Q: The target is an SGNH/GDSL hydrolase family protein from Bacillaceae.

Target sequence: MQKFLTALLAVGFLITLYLGQSHWNQERQASAKNKPVHQSSTSNIDDQNTEEQELLKLTSNWPANAVHQFKQSLKEDKPFTILFAGSPAIGSETDGSFPLIKEKLVKAFGERHINVELKTFNLTSTQLLYQKKQAEIAAVNADLIIFEPFIQKNNGEVLIKDTLQNTSKIIDDVQANKPETAFILQPAFPLYQAEIYPRQVAELKKYAQENKLTYLDHWTAWPDPTTAAMKDYLQPDMSAPSEQGYHVWSEYILNFLTNSKSESE

Starting nanobody sequence: EVKLVESGGGLVQPGGSLRLSCAASGSISDFSFMGWYRQTPGKQRDLVADIYFRGATRYGDSVKGRFTISRDNTKNTVYLQMNSLKPEDTAVYYCYGLSDGAEEYWGQGTQVTVSS

A: All the structures and outcomes here are computed predictions, and none has been confirmed by experiment.

Q: Numbering each chain sequentially, what does Y96P do, at the base of the binder's CDR3?

A: The variant is predicted to bind far more weakly, so the starting design remains the template. Tyr96 only grazes the target's His68, yet with proline there, no reliable binding arrangement emerges. Proline restricts the backbone and lacks an amide hydrogen, so it may distort the strand leading into CDR3.

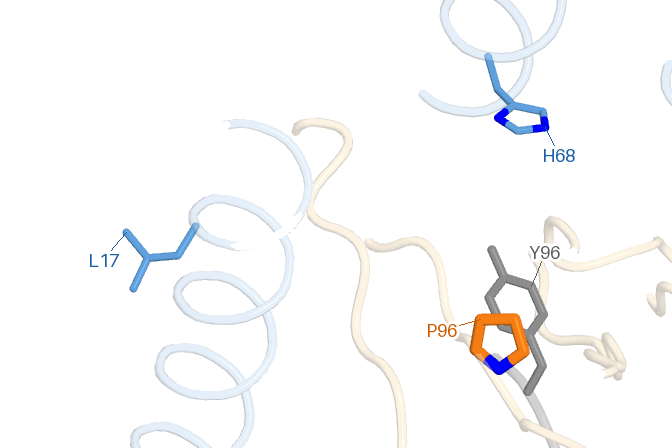
Y96P is shown with the target's Leu17 and His68, with the old side chain in gray, the new one in orange and target residues in blue. These views use one predicted model apiece and draw its polar contacts as dashes; some don't hold up in repeat predictions, and the text doesn't count them.

Q: What about G101N, further along CDR3?

A: Predicted binding is about the same, and the edit is not kept. The binder shifts, but neither glycine nor asparagine makes a lasting contact with the target. The added amide apparently finds no partner there.

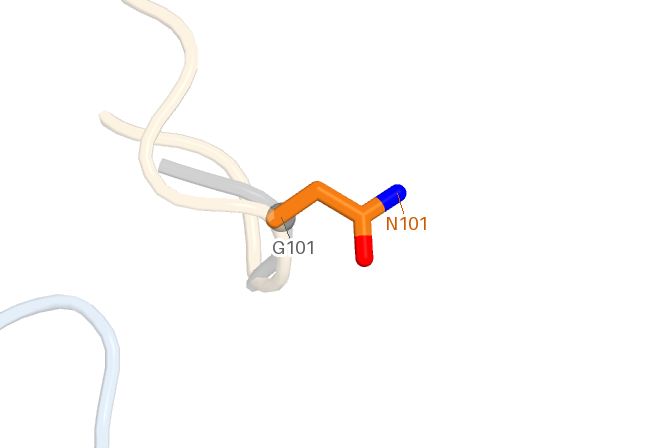
G101N is shown close up, with no target residue near enough to be drawn.

Q: How does F33A in CDR1 fare?

A: The modelled interaction gets stronger, and this variant becomes the template. Phe33 only brushes the target's His68, and Ala33 lightly touches its Asn65 instead. As the binder repositions, its Tyr52 gains packing against Asn65. A plausible reading is that the ring takes up room while contributing little, and removing it lets a neighbor settle against this target helix.

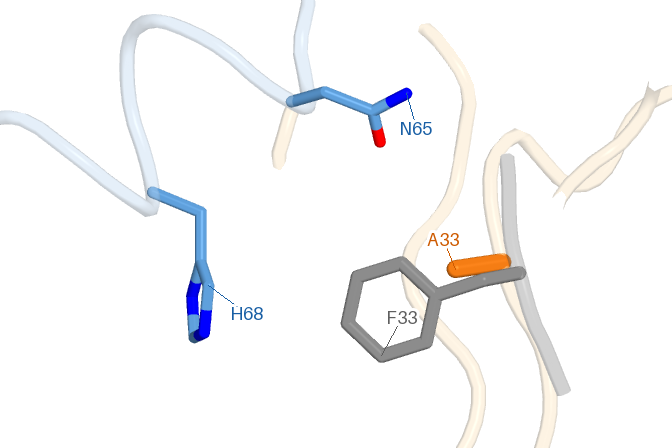
F33A is shown with the target's Asn65 and His68.

Q: And A33T, at that same position?

A: This is expected to be a weaker binder than the template, so alanine stays. Threonine turns the faint contact with the target's Asn65 into a hydrogen bond, and in the shifted pose the binder's Leu98 also packs against Asn65. Those gains do not explain the decline. Perhaps the branched side chain fits less comfortably, or the new bond fails to repay the cost of taking polar groups out of water.

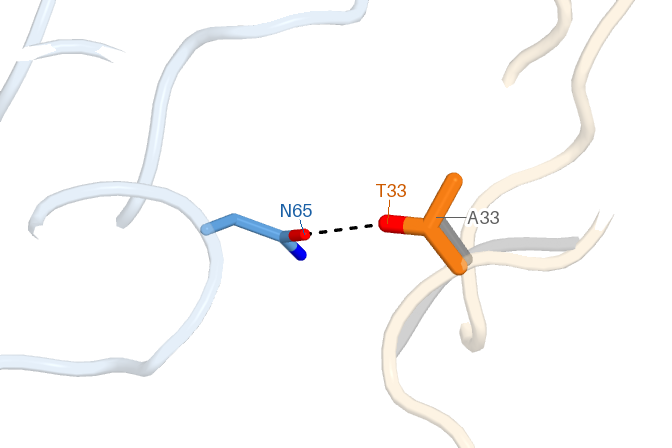
A33T is shown with the target's Asn65.

Q: What happens with T57K in CDR2?

A: The modelled interaction is essentially unchanged, and the template keeps threonine. Although the pose moves, both side chains just skim the target's Pro179. Lysine adds length and a positive charge but picks up no salt bridge.

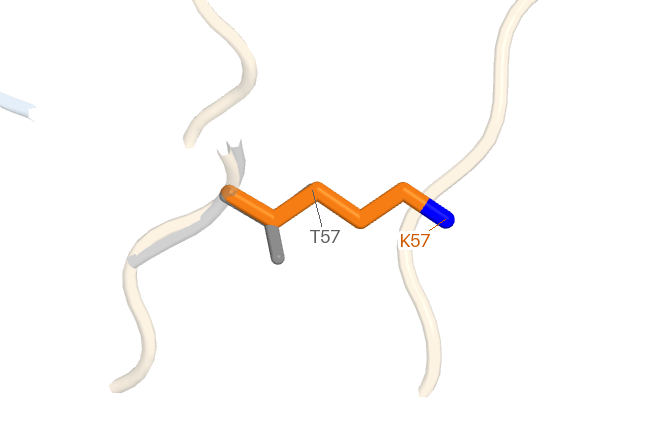
T57K is shown with the old binder laid onto the new pose and no target residue near enough to be drawn.

Q: Next door in CDR2, what does R58K do?

A: The variant is predicted to bind more tightly, and the template now carries F33A/R58K. Like arginine, Lys58 lies against the target's loop residues Pro179 and Glu180 and forms a salt bridge with Glu180. Both side chains suit this spot, offering a hydrocarbon stretch for the proline and a positive tip for the glutamate.

The binder shifts, and its Leu98 gains packing on the target's Asn65. That contact also appears with A33T, so it is an incomplete explanation. Lysine's smaller tip may simply allow a better overall fit.

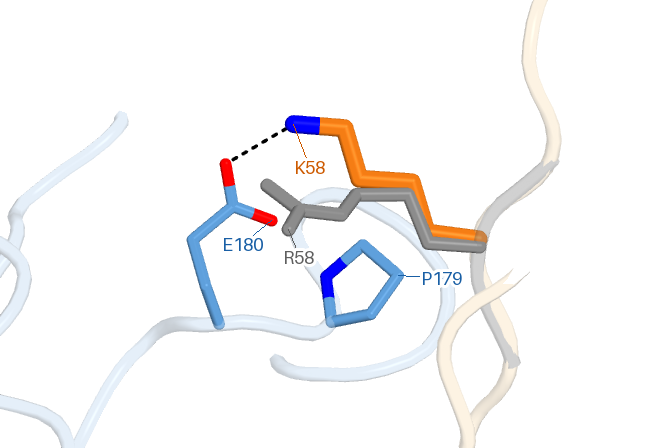
R58K is shown with the target's Pro179 and Glu180, with the old binder laid onto the new pose.

Q: Back in CDR1, what is the effect of D30S?

A: There is no real change in predicted binding, so the edit is left out. The pose adjusts, with serine making the same marginal contact with the target's Lys212 as aspartate does. Asp30 forms no salt bridge with that lysine, which may be why its charge is dispensable.

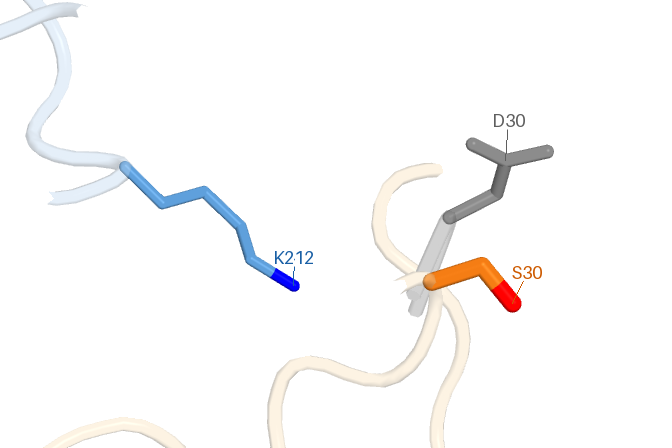
D30S is shown with the target's Lys212.

Q: How does Y52F in CDR2 compare with the template?

A: It is expected to bind about equally well, and Tyr52 stays. Despite some movement of the binder, phenylalanine packs against the same target residues: Asn65, Pro179 and Glu180. The two side chains differ only by a hydroxyl, which suggests that the ring does the work.

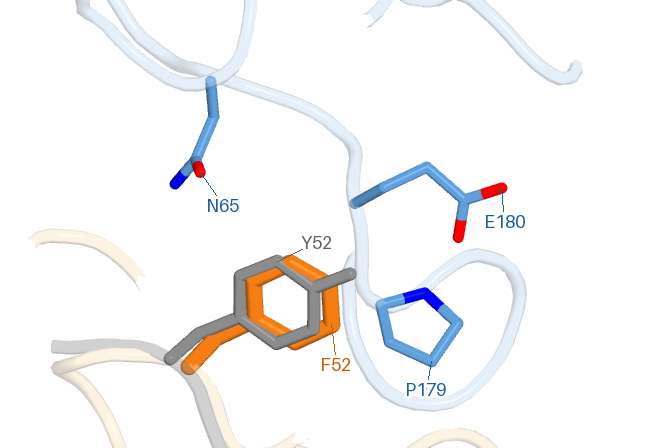
Y52F is shown with the target's Asn65, Pro179 and Glu180.

Q: What comes of F31W in CDR1?

A: Predicted binding is weaker, and the template is unchanged. Phe31 makes a backbone hydrogen bond to the target's Lys212, whereas Trp31 has no consistent target contact. In the altered pose, the binder's Ser29 also loses its backbone hydrogen bond to Lys212, and its Asp100 loses both packing and a salt bridge with that lysine. The larger ring probably displaces CDR1, undoing a whole cluster of interactions around one target residue.

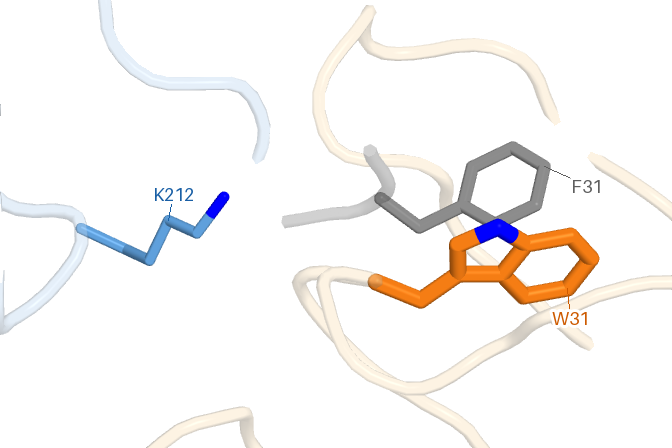
F31W is shown with the target's Lys212.

Q: And S99A in CDR3?

A: The modelled interaction gets weaker, so serine is retained. The binder shifts, but either residue only just reaches the target's Ala64, and the contacts do not account for the result. The serine hydroxyl might help shape the loop between the binder's Leu98 and Asp100, both of which engage the target.

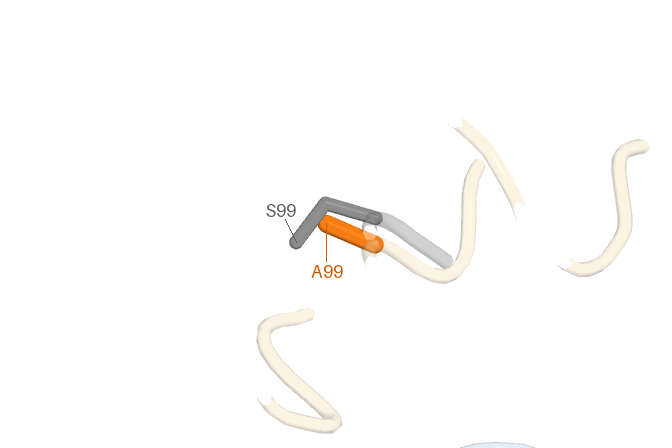
S99A is shown with the old binder laid onto the new pose and no target residue near enough to be drawn.

Q: Returning to CDR2, what does Y52M give?

A: It gives what is expected to be a much weaker binder, and the template keeps Tyr52. The pose changes, and methionine still packs on the target's Pro179 and Glu180 but no longer on Asn65. Since phenylalanine preserves all of these contacts, hydrophobicity alone seems insufficient. A flat, rigid ring can apparently span the target's helix and loop in a way that a flexible chain cannot.

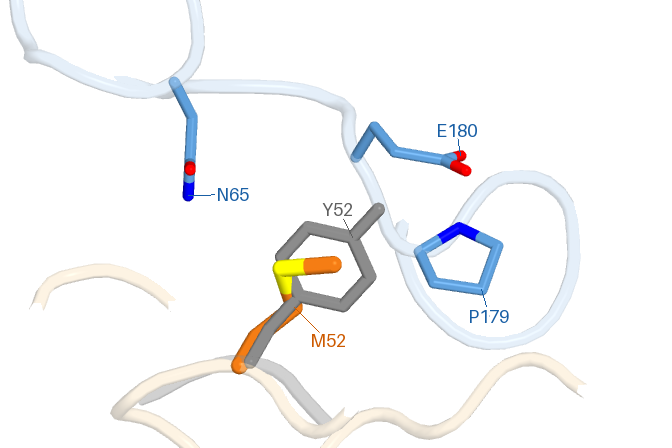
Y52M is shown with the target's Asn65, Pro179 and Glu180.

Q: What about A33Y in CDR1?

A: This variant is predicted to bind much more weakly, leaving Ala33 in place. Tyrosine makes more contact than alanine, packing on the target's Asn65 and His68 and hydrogen bonding to His68. But the binder moves, its Tyr52 loses Asn65, and its Ala102 loses the target's Val67. Alanine outperforms phenylalanine, threonine and tyrosine here, so the likeliest inference is that extra bulk interferes with how the surrounding residues sit.

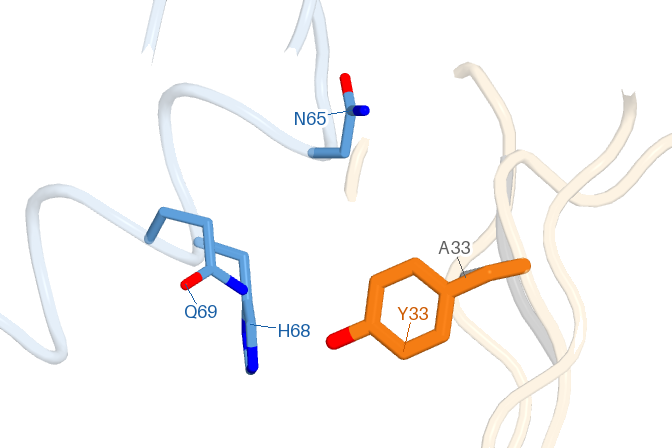
A33Y is shown with the target's Asn65, His68 and Gln69.

Q: How does E104R, toward the end of CDR3, turn out?

A: Predicted binding is far weaker, and the edit is dropped. Glu104 has only a glancing contact with the target's His68, but with arginine the binder has no dependable placement. So slight a contact cannot explain so large an effect. The charge reversal may be unfavorable near the target's His68 and Lys71, or it may disturb CDR3 itself.

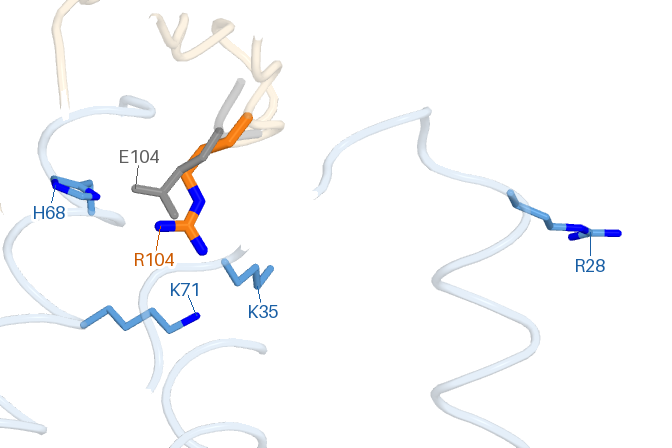
E104R is shown with the target's Arg28, Lys35, His68 and Lys71.

Q: What does R54M do in CDR2?

A: The modelled interaction gets much weaker, so arginine stays. Arg54 packs on the target's Ile171, forms a salt bridge with Asp172 and hydrogen bonds to Asn211. In a shifted pose, methionine packs on Ile171, Asn211 and Leu213 but makes neither polar interaction. The added packing appears to be a poor substitute at a site that pairs a hydrophobic surface with a negative charge.

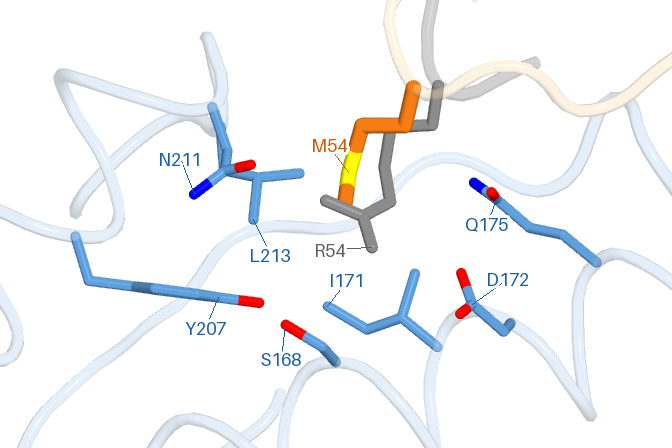
R54M is shown among target residues including Ile171, Asp172, Asn211 and Leu213.

Q: Which design comes out best overall?

A: The template with F33A/R58K does. It is predicted to bind far more tightly than the starting nanobody, and its interface is modelled with confidence.

Final sequence: EVKLVESGGGLVQPGGSLRLSCAASGSISDFSAMGWYRQTPGKQRDLVADIYFRGATKYGDSVKGRFTISRDNTKNTVYLQMNSLKPEDTAVYYCYGLSDGAEEYWGQGTQVTVSS

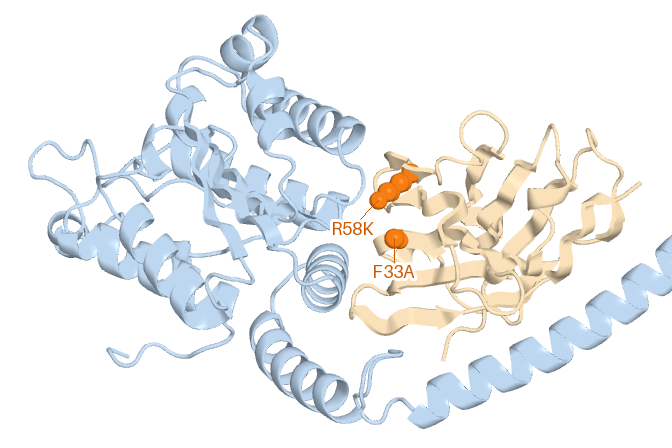
The final complex is shown with the target in pale blue, the binder in pale orange and the side chains changed by F33A/R58K as orange spheres.

Q: What does this target want from a binder?

A: In CDR2, the predictions favor an aromatic ring at position 52, spanning the target's Asn65, Pro179 and Glu180. They also favor positive charges facing the target's acidic residues: arginine at 54 for Asp172, and lysine over arginine at 58 for Glu180.

The target's Lys212 is held by the backbones of the binder's Ser29 and Phe31, the charge of Asp100 and packing from Phe53. The binder's Leu98 and Ala102 supply nonpolar packing along the target helix from Ala64 to His68. Beside that helix, binder position 33 does best with a small alanine.

The single substitutions at binder positions 30, 57 and 101 make little difference, but Tyr96, Ser99 and Glu104 appear worth keeping despite their faint contacts. The predictions argue against added bulk at 31 or 33, methionine at 52 or 54, proline at 96 and arginine at 104, and they do not reward a new hydrogen bond that comes at the expense of neighboring contacts.